Designing a minibinder against a gamma carbonic anhydrase family protein

The binder covers a patch of strands and connecting loops on a gamma carbonic anhydrase family protein from Anaerolineae, where nonpolar side chains lie among acidic ones. All structures and binding effects here are computed predictions, not laboratory results.

Target: MFHTQFRPEQIHPTAFIAPGVVIVGDVTLDEECSVWFNATLRGDTTPLTIGPRTNIQEGCIFHADPGFPVIVGAGATIGHGAVIHSAQVGDNTLIGIRSVLLNGVVVGENCIVGACALLTQGKEFPPGSLIIGAPAKVVRELTPAEIEGNRRAAEEYVKRSRAFGRRQLT

Starting binder, 79 residues: MGERRDLERILRELERRDPESARRIRRYWIPLERSAAEGLEEGLQLARNVARFARGYTSPLVRRAFRALARYLEEVARR

Predicted starting complex, target first:
């Protein structure tokens, strides 16, 4: 089944959408989300759902295969140019710049995925993990300071999105 | 029918302890029943993925809610 209809009622009014963003099909953006320049969210095959206060940085690519939706939790940070393909990302997790998450990947809450990591099909990463490499592995647990740092990074992006102005670009 | 009732019971308990998590499950995850109904194999895969997401959380009640949701989605897929 191919779902092309954009669903504006699923986009929370406080969501910030920068110029160059493409949103297709069944996409949900919750309160105070931000989607930055030239990101693509293609929900034409199965739903994409983005939790509150999550930032999706420049050039990110989101798509999913049937049976493998994309769901991102609350207060997550999706770093510049990351590819999220049929993966699930827990609350307060930071996905590093240019990381690739493949079908069936689950990243738990309060994780950090290092820059340029490749999370291969079907892998599960427990809460509180530092995840590095291609192919990616858990290398240690996060410290409380790192978990708090993730929270502050997401909060900073909420503030930054307000400075750029809500809905001015869509 | 019975899996939806079990899920609702667990969600009401979750609402008392963690209302934000319950709200997100009702808003984002329960609507996946539409996707589960589109085809048996795809719906079964969806249910398996939802069950796996439970392991990404530390809260026992949230994990129970996701496992109940997975059972419900599997029931939907098999209709």
């Amino acid at each position: 089944m191919f779902h092309t209809q954009f669903r504006p009622e699923q986009i929370h009014p406080t969501a910030f959408i920068a110029p160059g963003v493409v949103i297709v099909g069944d996409v949900t953006l919750d309160e105070e989300c931000s989607v930055w320049f030239n990101a693509t969210l293609r929900g034409d095959t199965t739903p994409l759902t983005i939790g509150p206060r999550t930032n999706i940085q420049e050039g990110c690519i989101f798509h999913a295969d049937p049976g493998f939706p994309v769901i991102v939790g609350a207060g997550a940070t999706i770093g510049h140019g990351a590819v999220i393909h049929s993966a699930q990302v827990g609350d307060n997790t930071l996905i590093g710049i240019r990381s690739v998450l493949l079908n069936g990947v689950v990243v738990g809450e309060n994780c950090i995925v290092g820059a340029c990591a490749l999370l291969t099909q079907g892998k599960e990463f427990p809460p509180g993990s530092l995840i590095i490499g291609a192919p990616a592995k858990v290398v240690r647990e996060l410290t409380p300071a790192e978990i708090e740092g993730n929270r502050r990074a997401a909060e900073e992006y909420v503030k930054r999105s307000r400075a750029f102005g809500r809905r001015q670009l869509t | 029918m019975g899996e939806r009732r079990d899920l609702e019971r667990i969600l009401r308990e979750l609402e008392r302890r963690d209302p934000e998590s319950a709200r997100r499950i009702r808003r984002y995850w329960i609507p996946l029943e539409r996707s589960a109904a589109e085809g048996l194999e795809e719906g079964l895969q969806l249910a398996r993925n939802v069950a796996r997401f439970a392991r990404g959380y530390t809260s026992p009640l949230v994990r129970r809610a996701f496992r109940a949701l997975a059972r419900y989605l599997e029931e939907v897929a098999r209709r």

The binder's helix 2 runs past target Asp30, Thr49 and Asp91. Helix 3 and the following loop cover target Phe68, Val106, Glu109 and Glu124. Each candidate is made from, and compared with, the best design so far. Edits carry forward only where stated.

1. Q: What does E20D+G56R, in helices 2 and 3, do?

A: Predicted affinity increases greatly, and both edits carry forward. Binder Gly56 made a backbone hydrogen bond with target Glu109; Arg56 instead lies against target Val106 and Gly108 and forms a salt bridge with Glu124. Binder Asp20 loses a faint touch on target Pro52. Arginine suits this acidic spot, but neither edit is tested alone.

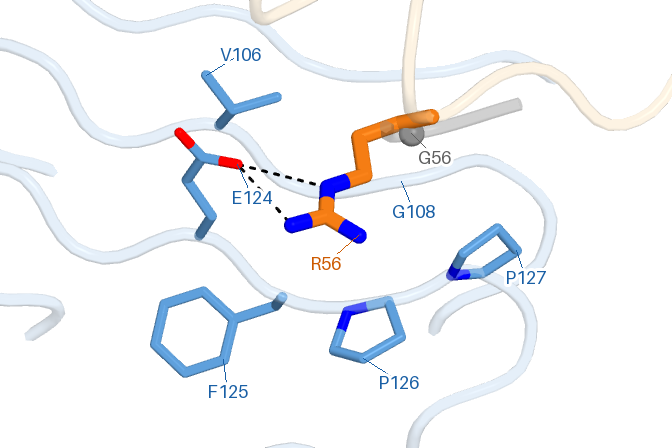
G56R near target Val106, Gly108 and Glu124, with the old side chain gray, the new one orange and target residues blue. Dashes in these pictures mark polar contacts in a single prediction; the text counts only contacts that most of the models share.

2. Q: How does R24E+R27S+L32F+R56H, mostly in helix 2, fare?

A: Predicted affinity decreases sharply, and the binder cannot be placed reliably. Binder Arg24, Arg27 and Arg56 had paired with target Asp91, Asp30 and Glu124 respectively, while binder Leu32 rested on target Pro69. Removing positive charge and adding an acid plausibly clashes with this acidic surface.

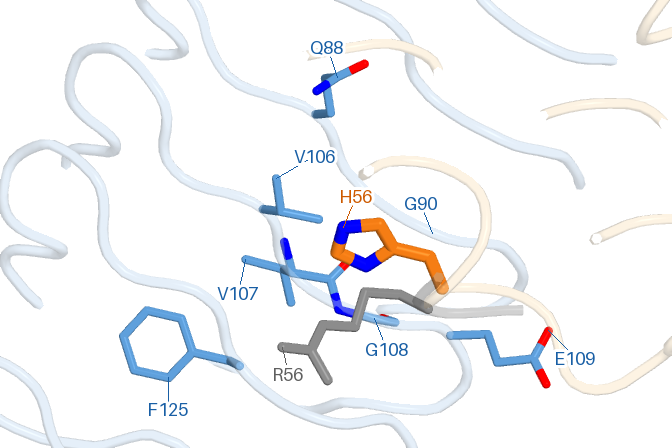
R56H overlaid on the earlier pose, near target Val106, Gly108 and Glu109.

3. Q: What follows from R24K+P31Q+L46R+F53M, across both interface helices?

A: A large decrease in predicted affinity. The binder settles differently, though its Lys24 still pairs with target Asp91. Binder Gln31 leaves target Pro47, Arg46 gives up leucine's contacts with target Gly67 and Pro69, and Met53 retains only target Ile71 from phenylalanine's patch. Lost nonpolar packing may be responsible.

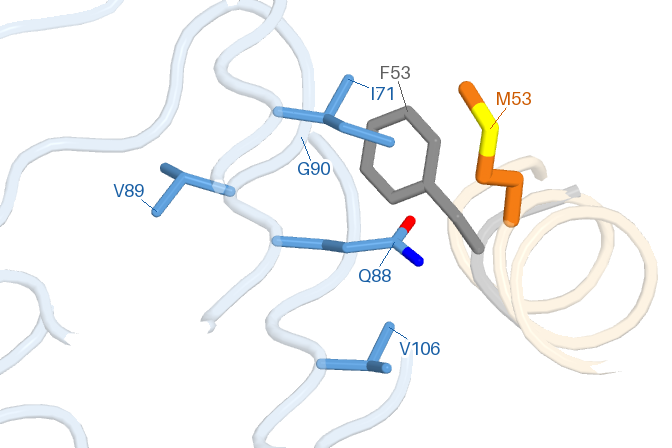
F53M beside target Ile71, Gln88, Val89 and Gly90.

4. Q: What happens with R24M+R56G, one edit in each interface helix?

A: Predicted affinity decreases steeply, with no trustworthy binding arrangement. Neither methionine nor glycine can supply the salt bridges to target Asp91 and Glu124. The starting binder docked with Gly56, so suspicion leans toward position 24 or the combined loss.

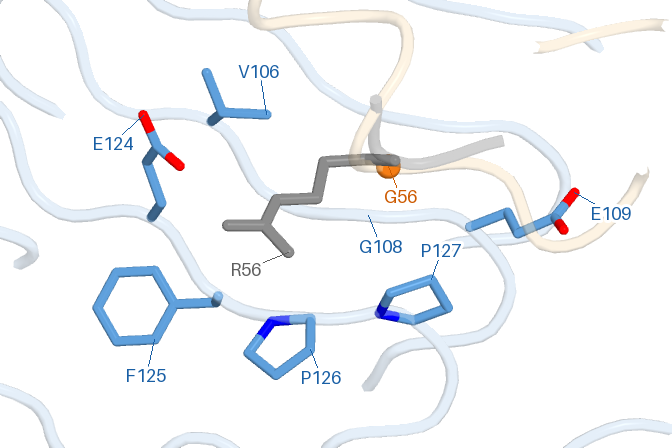
R56G near target Val106, Glu109 and Glu124.

5. Q: Where does R27A+E38Y+R56K+T58V, reaching from helix 2 to the loop, lead?

A: To a large decrease in predicted affinity. Binder Ala27 cannot pair with target Asp30. Binder Tyr38 and Val58 still touch target His3 and Glu109 respectively, but lose their side-chain hydrogen bonds. Binder Lys56 preserves the bridge to target Glu124, suggesting that the cost lies in those missing polar links.

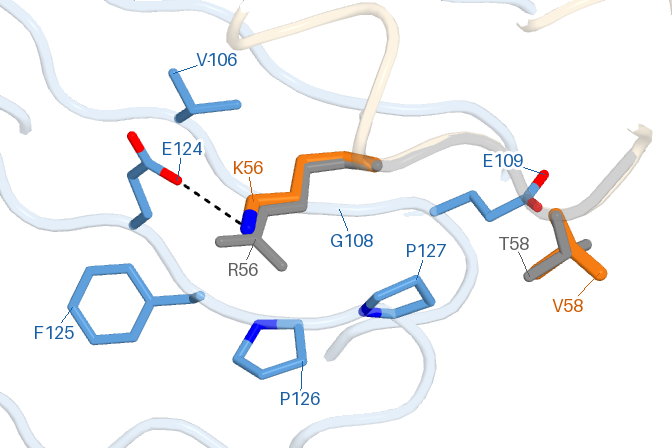
R56K and T58V near target Glu109, Glu124 and Pro127.

6. Q: How does L32F+E38T+R52K+R55E, split between helices 2 and 3, compare?

A: Predicted affinity decreases greatly. Binder Phe32 extends from target Pro69 to Pro47, Thr49 and Ile71, but binder Thr38 loses the hydrogen bond to target His3. Binder Lys52 keeps the bridge to target Glu124 while releasing Gly122's backbone. Binder Glu55 replaces another partner of target Glu124 with a like charge, a plausible penalty.

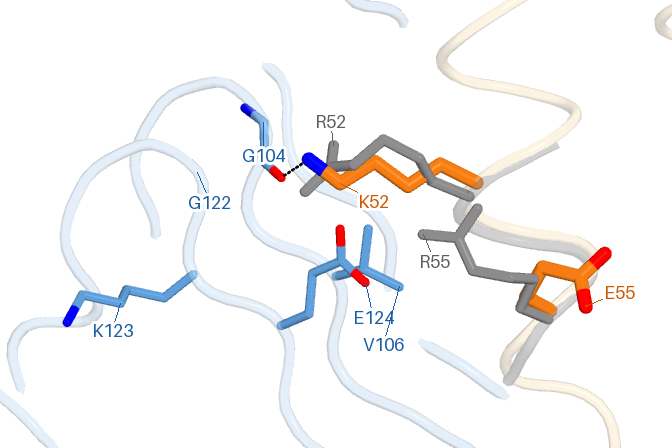
R52K and R55E near target Gly104, Gly122 and Glu124.

7. Q: What is the effect of E42D+R55K, both in helix 3?

A: Predicted affinity decreases sharply. Binder Asp42 touches target Pro66 as glutamate did, whereas binder Lys55 only grazes target Glu124, losing the salt bridge. Arginine's longer reach and broad charged tip may matter here, although the shorter acid could also contribute.

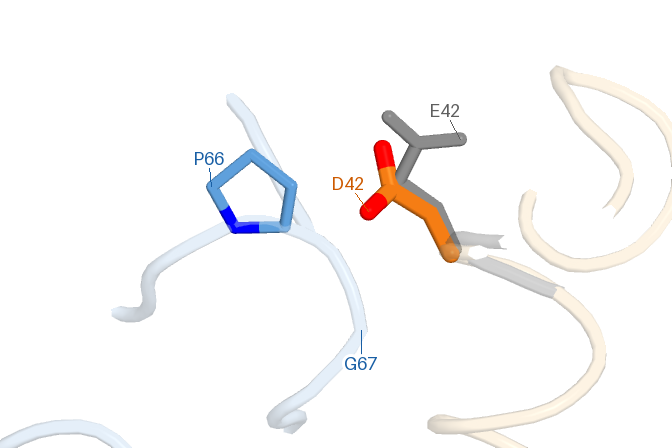
E42D beside target Pro66 and Gly67.

8. Q: What comes of D6N+D20E+I30R+R56G, spread over helices 1 to 3?

A: Predicted affinity increases, and this becomes the best design so far. Binder Glu20, longer than aspartate, reaches target Pro52 and forms a salt bridge with Arg53. Binder Gly56 trades the bridge to target Glu124 for a backbone bond with Glu109. Both edits restore starting residues, while binder positions 6 and 30 make no lasting target contact before or after. The contacts therefore do not fully explain the gain.

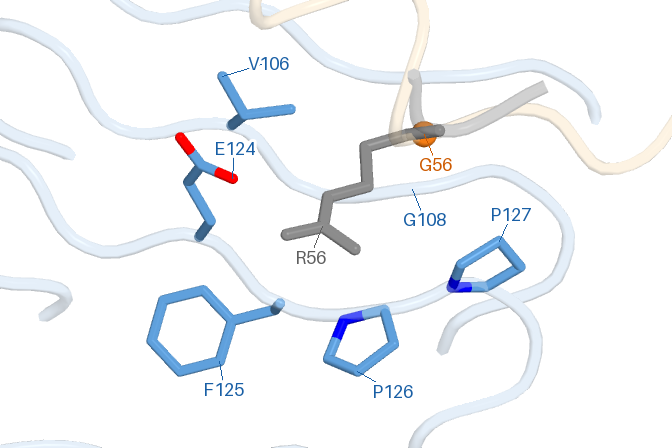
R56G near target Val106, Gly108 and Glu124.

9. Q: What does E42F+F53Y do to the helix 3 interface?

A: Predicted affinity is essentially unchanged. Binder Phe42 adds target Met1 and Gly67 to the existing Pro66 contact. Binder Tyr53 keeps the ring's packing and hydrogen-bonds to the backbone of target Gly73 and Val89. The extra contacts bring no net advantage.

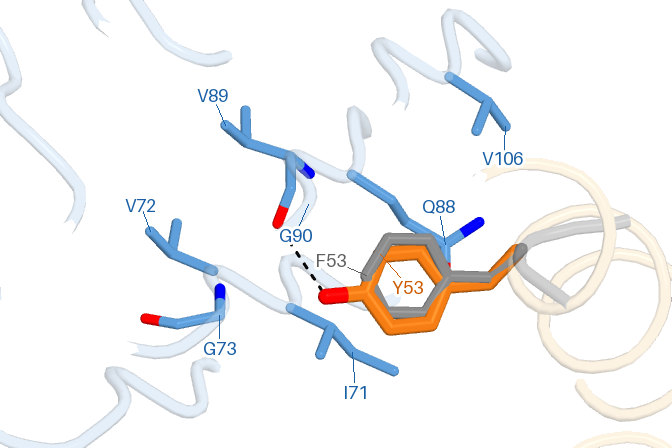
F53Y among target Ile71, Gly73, Gln88 and Val89.

10. Q: How does R23N+P31E, within helix 2, turn out?

A: Predicted affinity holds steady. Binder Asn23 gives up arginine's salt bridges to target Asp30 and Glu31. At binder position 31, glutamate exchanges proline's contact with target Pro47 for hydrogen bonds to target Thr28 and Thr49. The effects may cancel, or both may be small.

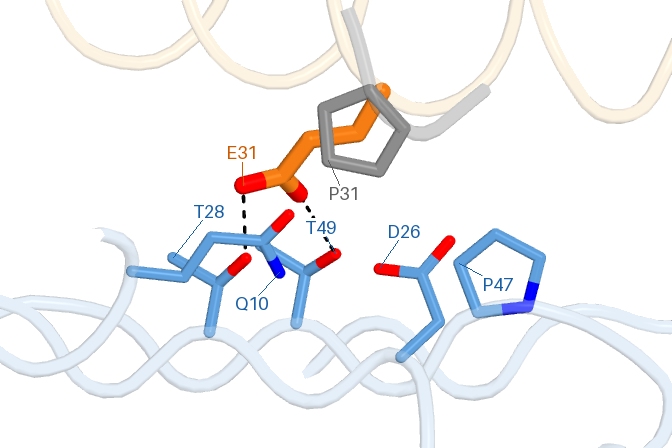
P31E near target Thr28, Pro47 and Thr49.

11. Q: What results from Y28G+R34K+E42R+R55L, in helices 2 and 3?

A: Predicted affinity decreases markedly. Binder Gly28 loses tyrosine's packing against target Thr28 and Thr49 and its bond to Gly51's backbone; glycine also tends to loosen helices. Binder Lys34 drops links to target Gln10 and Asp26 but stays near the like-charged Arg7. Binder Arg42 still touches target Pro66, while Leu55 cannot form a bridge to target Glu124. Several losses could share the blame.

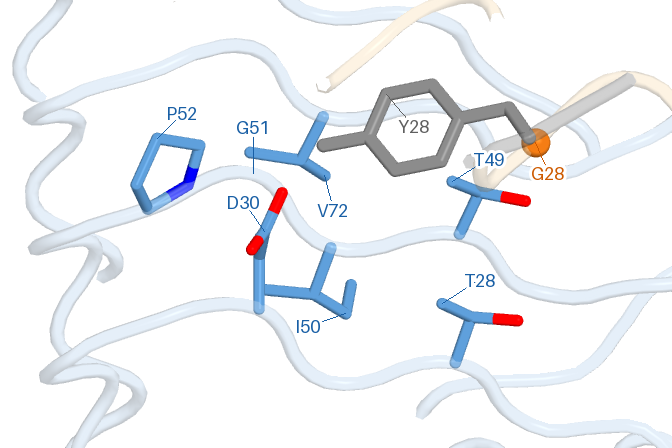
Y28G near target Thr28, Thr49 and Gly51.

12. Q: How does L46V+N49A+R52L+Y57R, in helix 3 and the loop, perform?

A: Predicted affinity decreases greatly, and the binder's placement becomes uncertain. Previously, binder Leu46 covered target Gly67 and Pro69, and binder Asn49 hydrogen-bonded to target Gly67's backbone. Binder Arg52 engaged target Gly104, Gly122 and Glu124, and binder Tyr57 bonded to target Asp91. Alanine and leucine side chains cannot make such polar links, which may help explain the result.

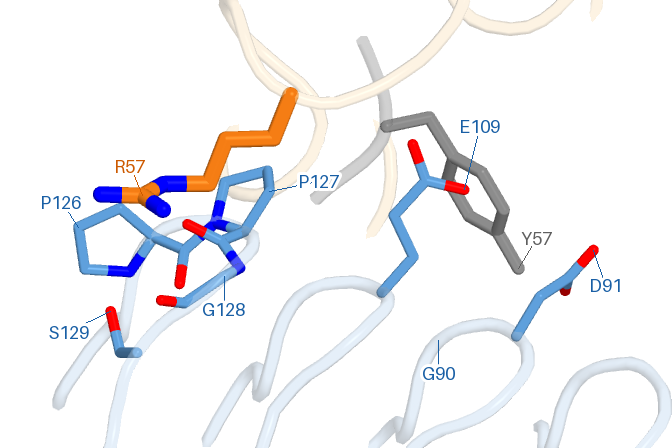
Y57R overlaid on the earlier pose, near target Gly90, Asp91 and Glu109.

13. Q: What about Q45R+F53I, in helix 3?

A: There is little change in predicted affinity. Binder Arg45 still lies against target Gly67 and Phe68 and adds a hydrogen bond to Pro66's backbone. Binder Ile53 keeps target Ile71 and Gln88 but leaves Val89 and Gly90. A ring appears dispensable in this combination.

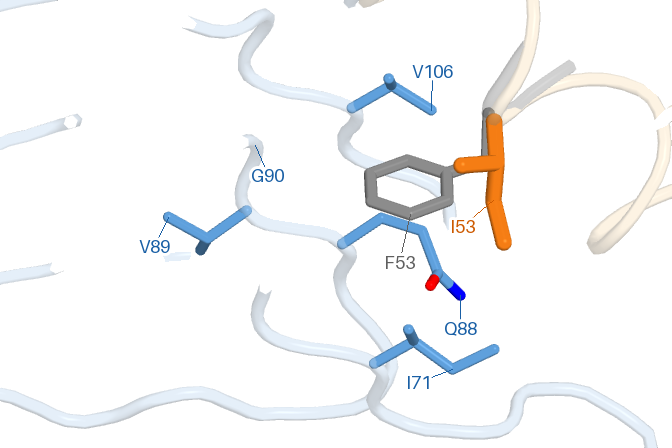
F53I beside target Ile71, Gln88 and Val89.

14. Q: What does E20D+E38K, in helix 2, bring?

A: Predicted affinity stays about level. Binder Asp20 loses contact with target Pro52 and Arg53, while binder Lys38 switches from target His3 to the backbone of Thr45. Neither original link seems essential, which argues against crediting Glu20 alone in candidate 8.

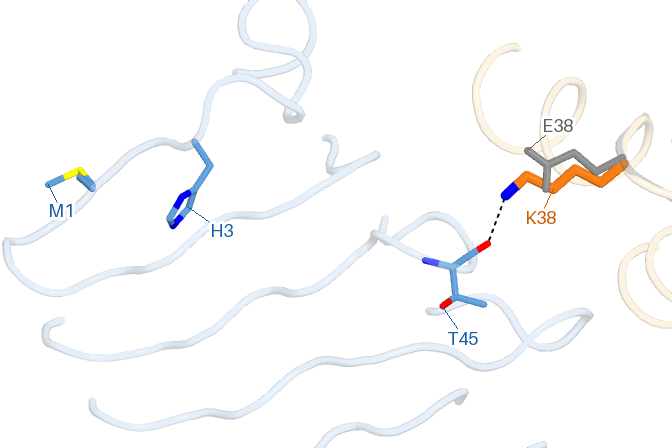
E38K near target Met1, His3 and Thr45.

15. Q: How does R23K+R52K+F53V+T58K, across both interface helices and the loop, fare?

A: Predicted affinity is much the same. Binder Lys23 keeps the bridge to target Glu31 but loses Asp30, and binder Lys52 holds target Gly104 and Glu124 but releases Gly122. Binder Val53 touches only target Gln88, while binder Lys58 retains just the backbone hydrogen bond to target Glu109. Tolerance of Lys52 suggests that it was not the main problem in candidate 6.

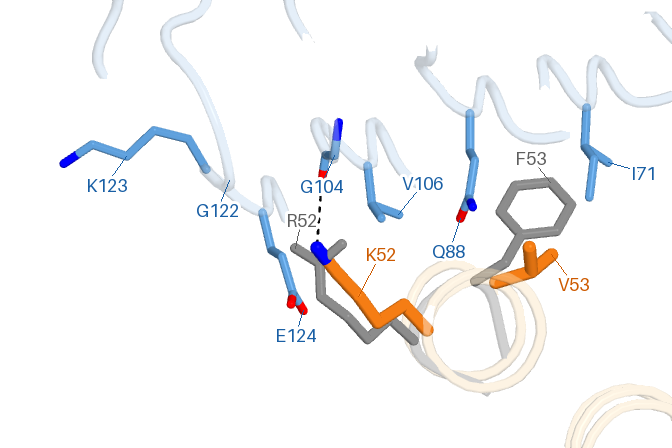
R52K and F53V near target Gln88, Gly104 and Glu124.

Candidate 8 is the best design overall, with predicted affinity far above the start. It differs from the starting binder only by D6N+I30R. Neither residue steadily touches the target, so their effect may be indirect, perhaps through overall charge or helix stability.

Final binder: MGERRNLERILRELERRDPESARRIRRYWRPLERSAAEGLEEGLQLARNVARFARGYTSPLVRRAFRALARYLEEVARR

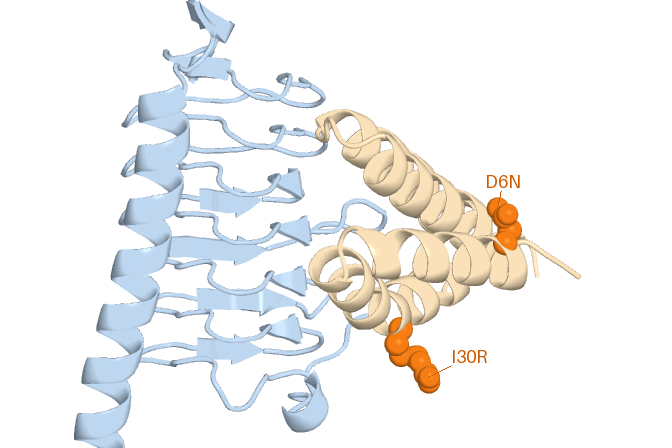
The final complex, with the target pale blue, the binder pale orange and side chains that differ from the start as orange spheres.

The predictions favor a binder that meets this target's acids with arginines: Arg24 for target Asp91, Arg27 for target Asp30, and Arg55 for target Glu124. Every candidate altering one of these fares much worse, though always with other edits present. Binder position 52 also pairs with target Glu124 and accepts arginine or lysine.

Around these charges, the predictions favor keeping binder Tyr28, Leu32 and Leu46 for packing, and Asn49 and Tyr57 for hydrogen bonds. Binder position 53 accommodates aromatic or branched nonpolar side chains, and positions 23, 31, 38, 42, 45 and 58 tolerate some variation. Glycine and arginine can each serve at position 56. Avoid placing acids opposite target Asp91 or Glu124, assuming that lysine always replaces arginine, or expecting extra contacts alone to raise predicted affinity.